# Fitting a nanobody to a cyclophilin-like domain

The target is a cyclophilin TM1367-like domain-containing protein from Spirochaeta thermophila, and the binder is a nanobody, a single antibody domain that reaches its partner mainly through three loops, CDR1, CDR2 and CDR3. The structures and the binding outcomes described here are all computed predictions from a structural model, not measurements: they are likely, but unverified.

Target sequence: MKVRLVIDEEVFEAELFDTPLGRAIAALLPVEGRGAFWGSEIYFPIALRRSLERPQELVQPGDLAYWPGGPSFCIFWGPTPISGPGEIRPASEVEVFGRITSDLAGFDRVKRPVVRVERVE

Starting binder sequence: QVQLQESGGGLVQSGGSLRLSCAASRNIFEFLAMGWYRQAPGNQRELVASIASSGRTNYVDSVKGRFTISRDIAENTVYLQMNSLNPEDTAVYYCKGYWFDSGRIHSYWGKGTQVTVSS

A model of the two together, with the target as the first chain:
């Protein structure tokens, strides 16, 4: 499923995976929230409580992930404060449910972590 | 308010060992992650090691195989065991904790403990 992320004044294109989690997220759209930065991550609350089916300790640039501890919709584009060299390490296990497909350079211009996620028709 | 207090620093000969402790005023199970950082004179603070709430650890390359981060939940303390020390490890070592509260990740630095490795 194709989605649009509007973050501050920047627009990103993304795709949600056709997985149980990806479909659960898709069913909640549109979602919006005021998030926070954690290094090169933005996270915001999402009204979804699920166990992780495919937990991961490392993610890739552009990954969209669910963190059950918030619960949060997490957006990664670079290292977090606990990442080692060449890795992106979430605070704890997440499950990736999508990925940004457009240029990540726009994150350099994001100053306020205000996020809206909507379907692209 | 979170308070972190480091201890265990000091002077040690090259090849020696030290164990740093970071005592927390808050239950360390509440932390998403805790980390040890160090700052040598004239440099920025750099990550040395981290431990996630799951117990998973991560190390920077320069300390892999020599340093071990661990925790003791009953003592509410995180440790950094430093073996095979060399003069390049000389720095002030800081503990940092990350916790989630009210939708946000918060953090606090300890005051630091000096480690000096003589050649």
């Amino acid at each position: 499923m194709k989605v649009r992320l509007v973050i501050d004044e920047e627009v990103f294109e993304a795709e949600l995976f056709d997985t149980p989690l990806g479909r659960a997220i898709a069913a909640l759209l549109p979602v919006e929230g005021r998030g926070a930065f954690w290094g090169s991550e933005i996270y915001f609350p999402i009204a979804l409580r699920r166990s992780l089916e495919r937990p991961q300790e490392l993610v890739q640039p552009g990954d969209l992930a669910y963190w059950p501890g918030g619960p949060s919709f997490c957006i990664f584009w670079g290292p977090t404060p606990i990442s080692g060299p060449g890795e992106i390490r979430p605070a704890s296990e997440v499950e990736v449910f999508g990925r940004i497909t457009s240029d990540l350079a726009g994150f350099d211009r994001v100053k306020r972590p205000v996020v809206r996620v909507e379907r692209v028709e | 308010q979170v308070q972190l207090q480091e201890s265990g620093g000091g002077l040690v000969q090259s090849g020696g060992s030290l164990r740093l402790s970071c005592a927390a005023s808050r239950n360390i199970f509440e932390f998403l992650a805790m980390g040890w950082y160090r700052q040598a004179p004239g440099n920025q603070r750099e990550l040395v090691a981290s431990i996630a709430s799951s117990g998973r650890t991560n190390y920077v390359d320069s300390v892999k195989g020599r340093f071990t981060i661990s925790r003791d939940i009953a003592e509410n303390t995180v440790y950094l065991q430093m073996n095979s020390l060399n003069p390049e490890d000389t720095a002030v070592y800081y503990c940092k904790g990350y916790w989630f509260d009210s939708g946000r990740i918060h953090s606090y630095w300890g005051k630091g403990t000096q480690v000096t490795v003589s050649s």

Residues are numbered straight along each chain as shown, not by an antibody scheme.

## How the starting design sat

The starting nanobody was modelled against a surface that mixes strand residues, including the target's Trp38, Tyr43 and Trp67, with loops running through Glu57, Gly70, Ile82, Pro85 and Arg89. From CDR1, the binder's Leu32 lay against Trp67 and Ala91. From CDR2, Arg56 formed a salt bridge with Glu57, while Ser50 touched Ile82. CDR3 supplied Tyr98, against Trp38, Pro81 and Ile82, and Phe100, against Trp67 and Gly70. Two framework residues helped: Tyr37 hydrogen-bonded to the backbone of Pro81, and Leu47 rested on Ile82.

Each design below changed one or more binder residues in the best version so far, called the current lead.

## Asn58 and Ile105, at two edges of the contact

The first design paired Asn58Phe in CDR2 with Ile105Thr in CDR3. Asn58 had hydrogen-bonded to the target's Glu87 and rested on Arg89. Ile105 had packed against Trp38 and Tyr43, with its own backbone hydrogen-bonded to Tyr43. The binding outlook for the pair was likely negative, by a large margin, and the starting design stayed in the lead. The model settled on no reliable placement, so there were no new contacts to read. One plausible reason is that Phe cannot replace Asn's hydrogen bond and Thr is more polar than the Ile it replaced, but the two effects cannot be separated.

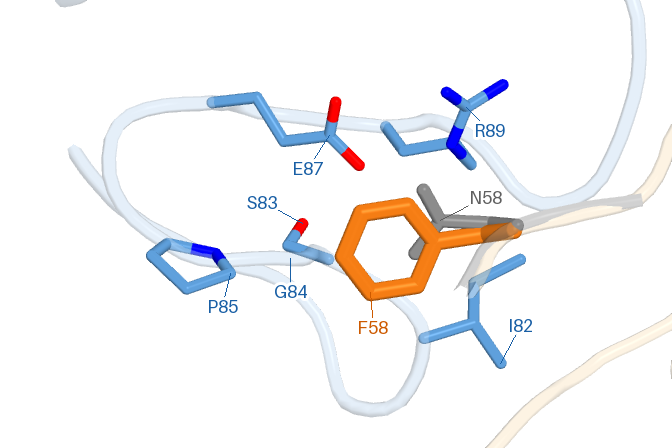
Asn58Phe laid onto the earlier design's pose, with the old side chain in gray, the new one in orange and target residues including Glu87 and Arg89 in blue. Each close-up shows one of several predicted models, with close polar atoms joined by dashes; the text follows the consensus of the predictions, so the two can differ.

## CDR2 over the Arg89 loop

The next design made a single swap, Ala52Trp, in CDR2. Ala52 had made no steady contact with the target. The thing to know about Ala52Trp is that it was predicted to strengthen the interaction greatly, and it became the current lead. Trp52 now lay across Glu57, Arg89, Ala91, Ser92 and Glu93, and its side chain hydrogen-bonded to the backbone of Pro90 and Ala91. The likely reason is size: a large aromatic side chain covered a surface that Ala could not reach.

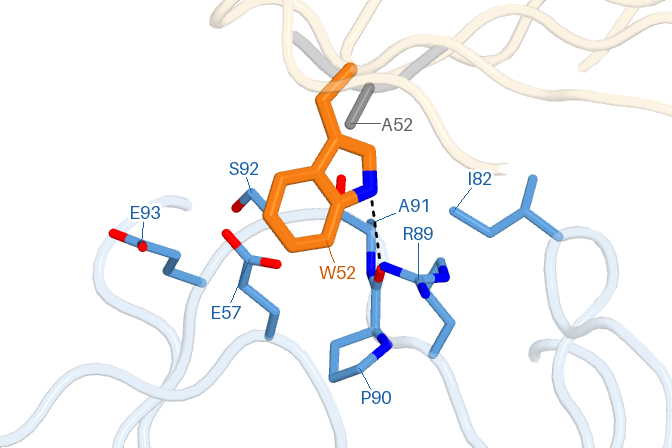
Ala52Trp beside the target's Glu57, Arg89, Pro90, Ala91, Ser92 and Glu93.

Ser50Asn and Ile105Leu came next, together. Ser50 in CDR2 grazed Ile82 and Arg89, while Ile105 still held its place by Trp38 and Tyr43. With both swaps, the binder likely ranked far below the current lead, which was kept. No dependable pose emerged, so the contacts do not explain the drop. Leu is as greasy as Ile but differently shaped, which may have mattered at a packed site; the pair leaves that open.

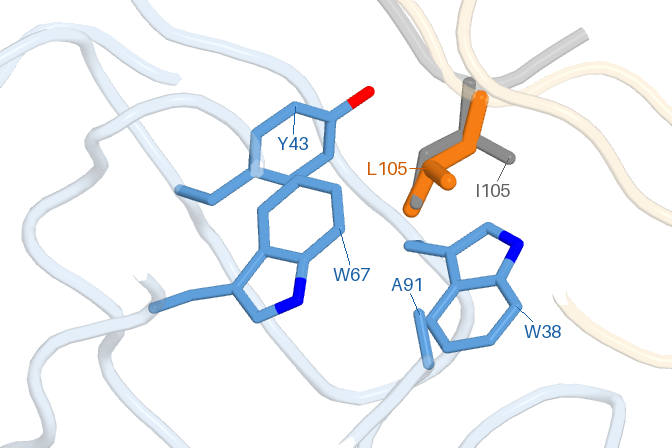
Ile105Leu near the target's Trp38, Tyr43, Trp67 and Ala91.

Three swaps followed in one design: Ser50Leu, Tyr98Ile and Arg104Asp. Ser50 was a light contact, Tyr98 packed on Trp38, Pro81 and Ile82, and Arg104 in CDR3 hydrogen-bonded to the backbone of Gly35 and lay on Ala36. It seemed from the prediction that this variant would bind the target much less strongly than the current lead, so it was dropped. Again the pose was unreliable. The design removed an aromatic ring and reversed a charge, and either could have hurt, but nothing here assigns the blame.

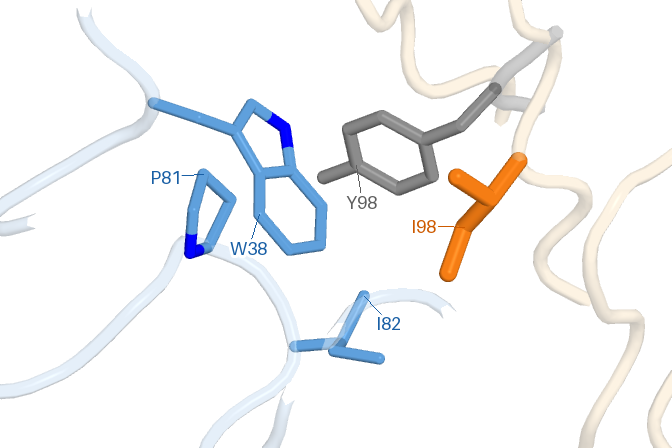
Tyr98Ile facing the target's Trp38, Pro81 and Ile82.

Then came a lone swap, Trp52Phe. Trp52 was the broad CDR2 contact reaching from Glu57 to Glu93. Compared with the current lead, Trp52Phe was predicted to reduce affinity sharply, and Trp52 stayed. Phe52 touched only Ile82 and Arg89. Nearby, Tyr37 lost its hydrogen bond to Pro81, Leu47 its contact with Ile82 and Asn58 its hydrogen bond to Arg89. Phe is smaller than Trp and its side chain cannot hydrogen-bond, which probably explains much of the loss.

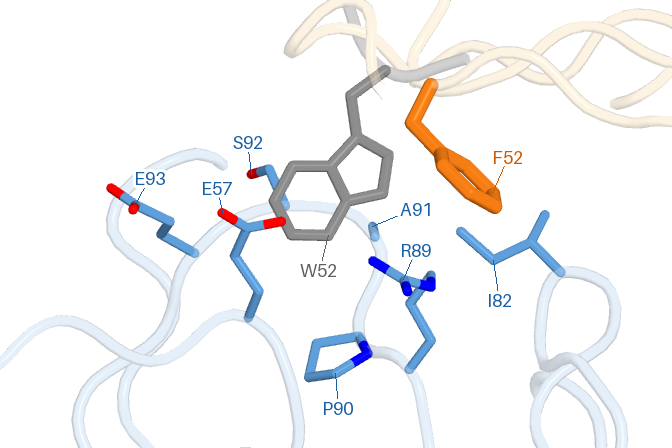
Trp52Phe among the target's Glu57, Ile82, Arg89, Pro90, Ala91, Ser92 and Glu93.

## CDR3 against Trp67

The next design carried Phe100Tyr and Gly103Val. Phe100 packed on Trp67 and Gly70, and Gly103 made only a faint contact with Tyr43. Versus the current lead, this variant was probably the weaker binder, by a plain margin, and it was not carried forward. Tyr100 and Val103 kept the contacts of the residues they replaced, so the contacts do not account for the result. An added hydroxyl in a greasy spot, or added bulk at a glycine, might be to blame.

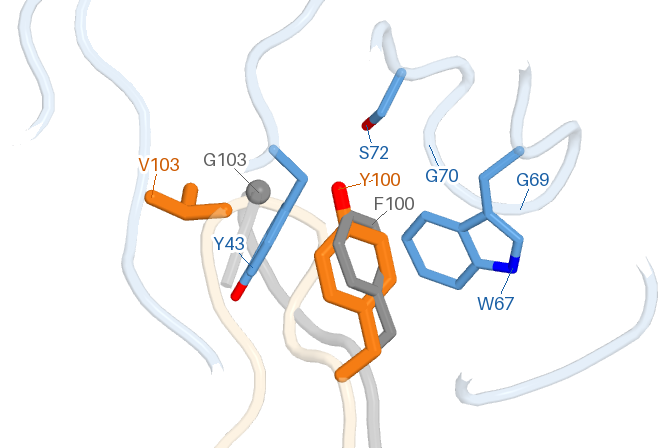
Phe100Tyr and Gly103Val near the target's Tyr43, Trp67, Gly69, Gly70 and Ser72.

Trp52His and Phe100Trp were combined next, changing the wide CDR2 contact and the CDR3 residue on Trp67 together. The binding outlook was likely negative, and strongly so; the current lead remained. His52 only brushed Ala91, while Trp100 kept Trp67 and Gly70 and added Tyr43. The extra contact at 100 seems not to have made up for what went missing at 52, where His is smaller and more polar than Trp.

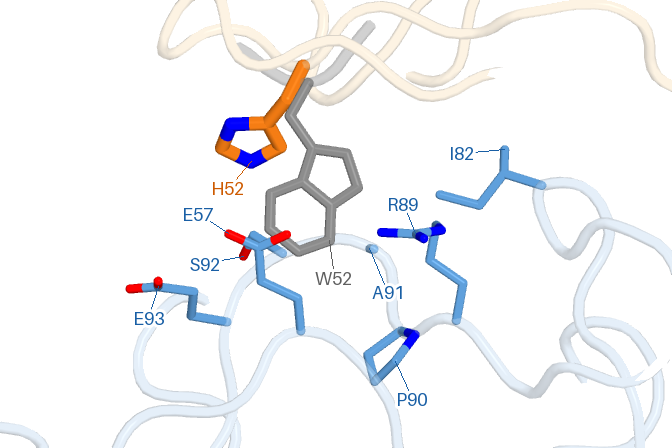
Trp52His beside the target's Glu57, Ile82, Arg89, Pro90, Ala91, Ser92 and Glu93.

Another triple design carried Ala33Ile, Tyr98Leu and Arg104Gln. Ala33 in CDR1 lightly touched Ile82 and Ala91; Tyr98 and Arg104 held the contacts already described. The thing to know about this trio is that it was predicted to weaken the interaction greatly, so none of it was kept. The model offered no trustworthy arrangement. Losing the aromatic ring at 98 is one possible cause, though the other two swaps are equally open to suspicion.

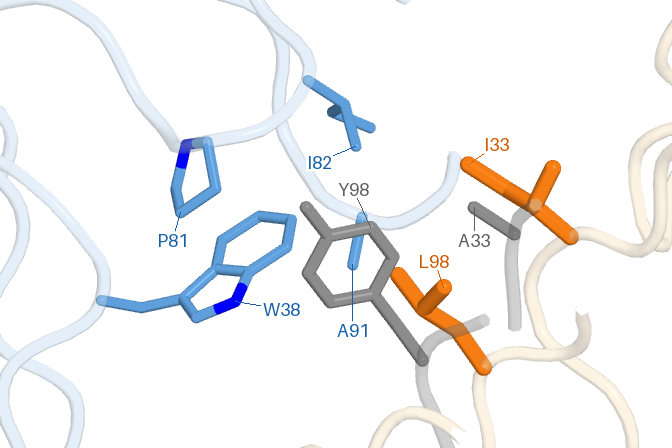
Tyr98Leu and Ala33Ile near the target's Trp38, Pro81, Ile82 and Ala91.

## From Pro85 to Gly35

Asn58Tyr was then tried with Ile105Val. In the current lead, Asn58 hydrogen-bonded to Arg89 and packed on it, and Ile105 sat against Trp38 and Tyr43. With these swaps, the binder likely ranked far below the current lead, which stood. Val105 kept every listed contact of Ile105, including the backbone hydrogen bond. Tyr58 instead moved onto Pro85, and hydrogen bonds from Tyr37 to Pro81 and from Trp52 to Pro90 were lost. The contacts point toward position 58, perhaps because the larger ring did not fit where Asn had, but the pairing prevents certainty.

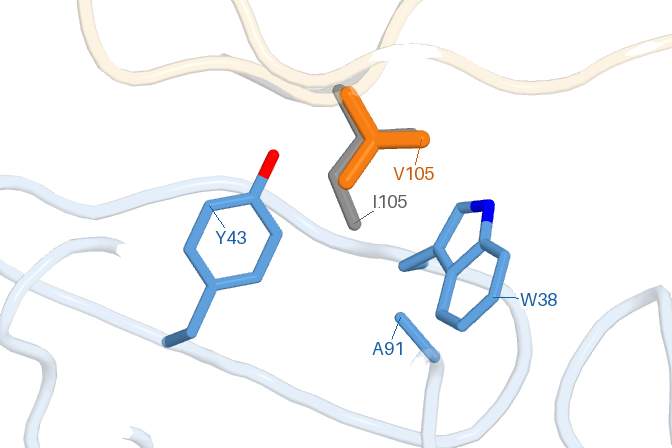
Ile105Val near the target's Trp38, Tyr43 and Ala91.

Leu32Phe, Ala33Ile and Arg104Met formed the next design. Leu32 packed on Trp67 and Ala91, Ala33 made its slight contact, and Arg104 bonded to the backbone of Gly35. It seemed that this variant would bind about as strongly as the current lead, by prediction, and the lead was left unchanged. Phe32 kept Ala91 but lost Trp67, Ile33 packed on Ile82 and Ala91, and Met104 kept only Ala36. Trp52 gained Ile82 while giving up Glu57, its packing on Ala91 and a bond to Pro90. Gains and losses may simply have balanced.

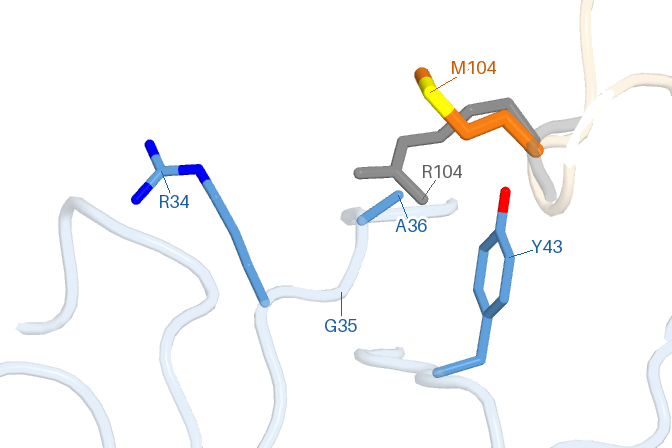
Arg104Met near the target's Arg34, Gly35, Ala36 and Tyr43.

Arg104Ser and Ile105Trp changed two neighbors in CDR3: the residue bonded to Gly35 and the one packed on Trp38 and Tyr43. Compared with the current lead, the pair was predicted to reduce affinity sharply, and it was discarded. No pose could be trusted. Trp is much bulkier than Ile and may not have fitted, but the loss of Arg104 could also have contributed.

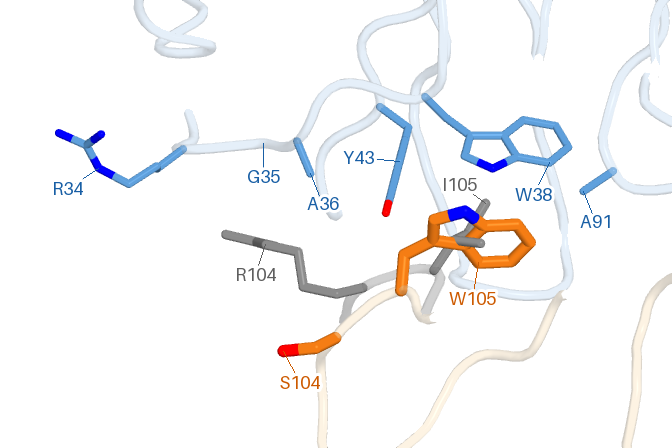
Ile105Trp and Arg104Ser laid onto the earlier design's pose, near the target's Gly35, Ala36, Trp38 and Tyr43.

Trp52Asn, Asn58Trp and Arg104Phe were introduced together, altering the broad CDR2 contact, the residue on Arg89 and the one near Gly35. Versus the current lead, the variant was probably a much weaker binder, so the lead held. Asn52 only skimmed Ala91 and Ser92, Trp58 shifted to Gly84 and Pro85, and Phe104 stayed on Ala36. The framework's Val60 also lost Pro85. Replacing a large aromatic with a small polar residue at 52 is a likely contributor, not a proven sole cause.

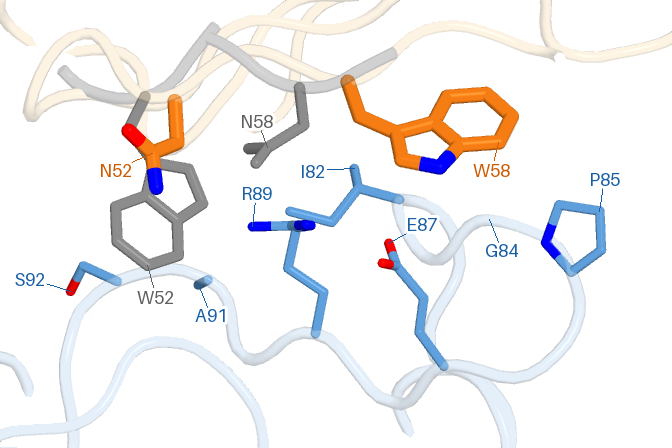
Trp52Asn and Asn58Trp near the target's Ile82, Gly84, Pro85, Glu87, Arg89, Ala91 and Ser92.

## CDR1 and CDR2 beside Ala91

Leu32Tyr was made alone, at the CDR1 residue resting on Trp67 and Ala91. The binding outlook was likely negative, by a large margin, and Leu32 was retained. The model found no settled pose. Because Phe had been tolerated here alongside other swaps, the polar hydroxyl of Tyr is a more likely problem than the ring itself.

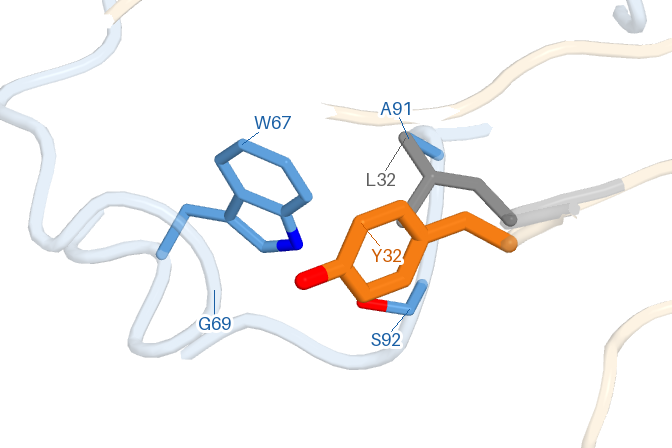
Leu32Tyr near the target's Trp67, Gly69, Ala91 and Ser92.

Trp52Tyr was also a single swap, at the residue spread over Glu57, Arg89 and Ala91. The thing to know about Trp52Tyr is that it was predicted to weaken the interaction, plainly though not drastically, and Trp52 stayed. Tyr52 packed on Ile82 and Arg89 and hydrogen-bonded to Arg89 and to the backbone of Ile82, while Asn58 lost its bond to Arg89. Tyr can hydrogen-bond, but it is smaller than Trp and covered less of the loop, which may explain the drop.

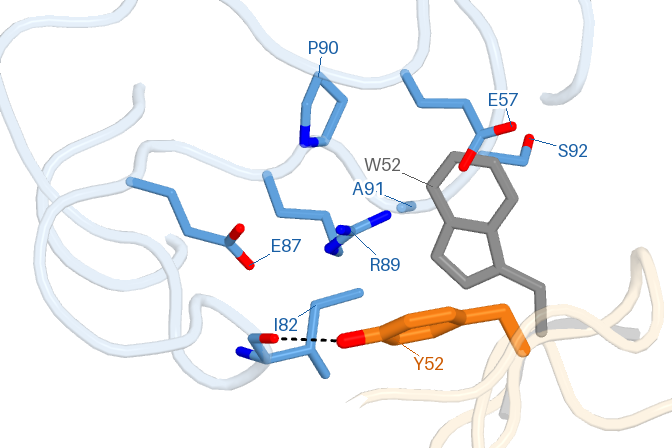
Trp52Tyr near the target's Glu57, Ile82, Glu87, Arg89, Pro90, Ala91 and Ser92.

## Around Trp38, Ile82 and Tyr43

Tyr98Phe and Arg104Leu were paired in CDR3. Tyr98 packed on Trp38, Pro81 and Ile82; Arg104 lay on Ala36 and bonded to the backbone of Gly35. With both swaps, the binder likely ranked above the current lead, by a plain margin, and took its place. Phe98 kept all three of Tyr98's contacts, while Leu104 gave up the hydrogen bond and only lightly met Ala36 and Tyr43. Shedding polar groups beside greasy neighbors may have helped, though the share owed to each swap is unknown.

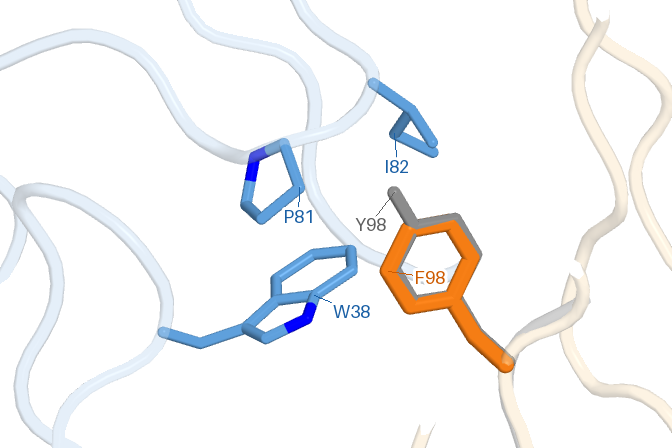
Tyr98Phe against the target's Trp38, Pro81 and Ile82.

From that new lead, Ala33Val, Ser50Asn and Leu104Ile were made together. Ala33 was a light touch on Ile82 and Ala91, Ser50 packed on Ile82, and Leu104 had its faint contacts. It seemed from the prediction that this variant would bind more strongly than the current lead, again plainly, and it became the lead. Val33 now packed on Ile82, and the side chain of Asn50 hydrogen-bonded to that residue's backbone. Ile104 only grazed Tyr43. Trp52 moved onto Ile82, giving up Glu57, its packing on Ala91 and a bond to Pro90. The fuller contact with Ile82 is the likeliest source of the gain, with credit shared.

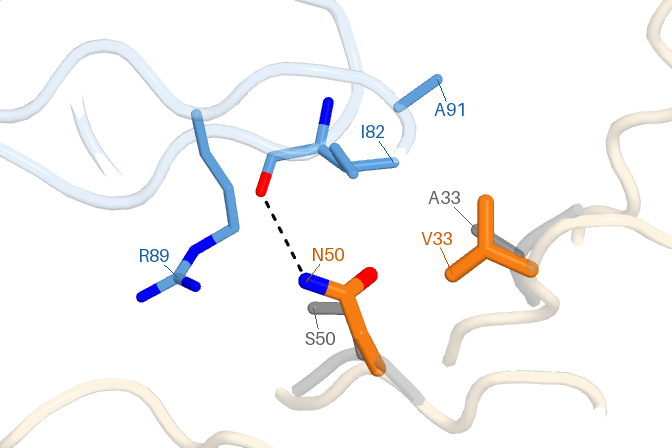
Ser50Asn and Ala33Val near the target's Ile82, Arg89 and Ala91.

Ile104Leu then changed one residue by itself. Ile104 had little more than a glancing contact with Tyr43. Compared with the current lead, Ile104Leu was predicted to preserve affinity, so Ile104 stayed. Leu104 lightly touched Ala36 as well as Tyr43. The two side chains are similar in size and greasiness, which fits the lack of change.

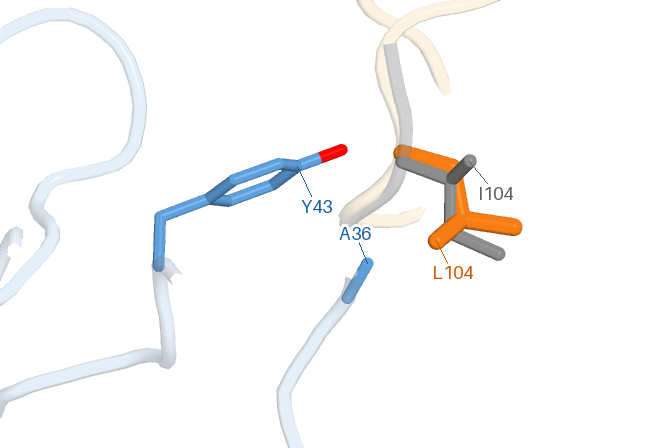
Ile104Leu near the target's Ala36 and Tyr43.

## The finished design

The best design overall was therefore the one carrying Ala33Val, Ser50Asn, Ala52Trp, Tyr98Phe and Arg104Ile relative to the start. It was predicted to bind far more strongly than the starting nanobody, with a confidently modelled interface.

Final binder sequence: QVQLQESGGGLVQSGGSLRLSCAASRNIFEFLVMGWYRQAPGNQRELVANIWSSGRTNYVDSVKGRFTISRDIAENTVYLQMNSLNPEDTAVYYCKGFWFDSGIIHSYWGKGTQVTVSS

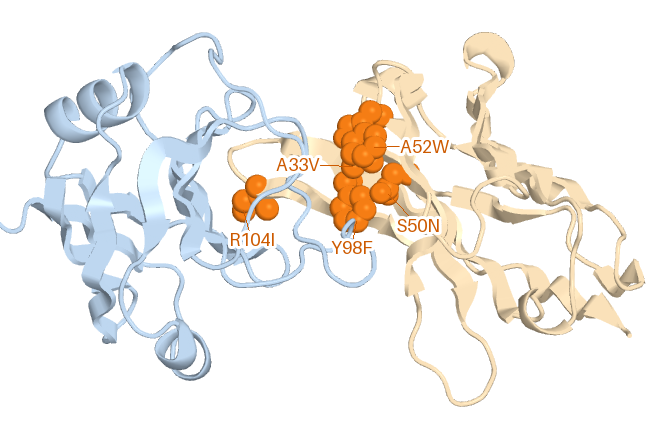
The whole final complex, with the target in pale blue, the binder in pale orange and the side chains that differ from the start as orange spheres.

## What this target wants from a binder

The predictions favor a large aromatic at position 52 above all, and specifically Trp. Ala, Phe and Tyr each fared worse in single-swap comparisons, and His and Asn fell in combinations. The target's loop from Ile82 to Ala91 appears to reward both broad coverage and hydrogen bonding.

Around Trp38, Pro81 and Ile82, they favor an aromatic at 98; Phe did well with a partner swap, while Ile and Leu appeared only in failed combinations. Position 33 seems to suit a modest greasy residue such as Val, and 50 may suit Asn, although Asn also appeared in one failed pair. Near Trp67, Leu at 32 and Phe at 100 look worth keeping, and a Tyr hydroxyl looks risky at 32 and perhaps at 100. Arg56, paired with Glu57 by opposite charge, was never varied and is sensibly left alone.

Keeping Ile105 against Trp38 and Tyr43, and Asn58 by Arg89, is the cautious choice: every design that changed either one was predicted to fall, but always with other swaps present. Position 104 appears to accept greasy side chains, with Ile and Leu nearly interchangeable, while Asp, Gln and Ser appeared only in failed combinations. The main things to avoid are shrinking Trp52 and, more tentatively, adding polar groups where the binder meets Trp67.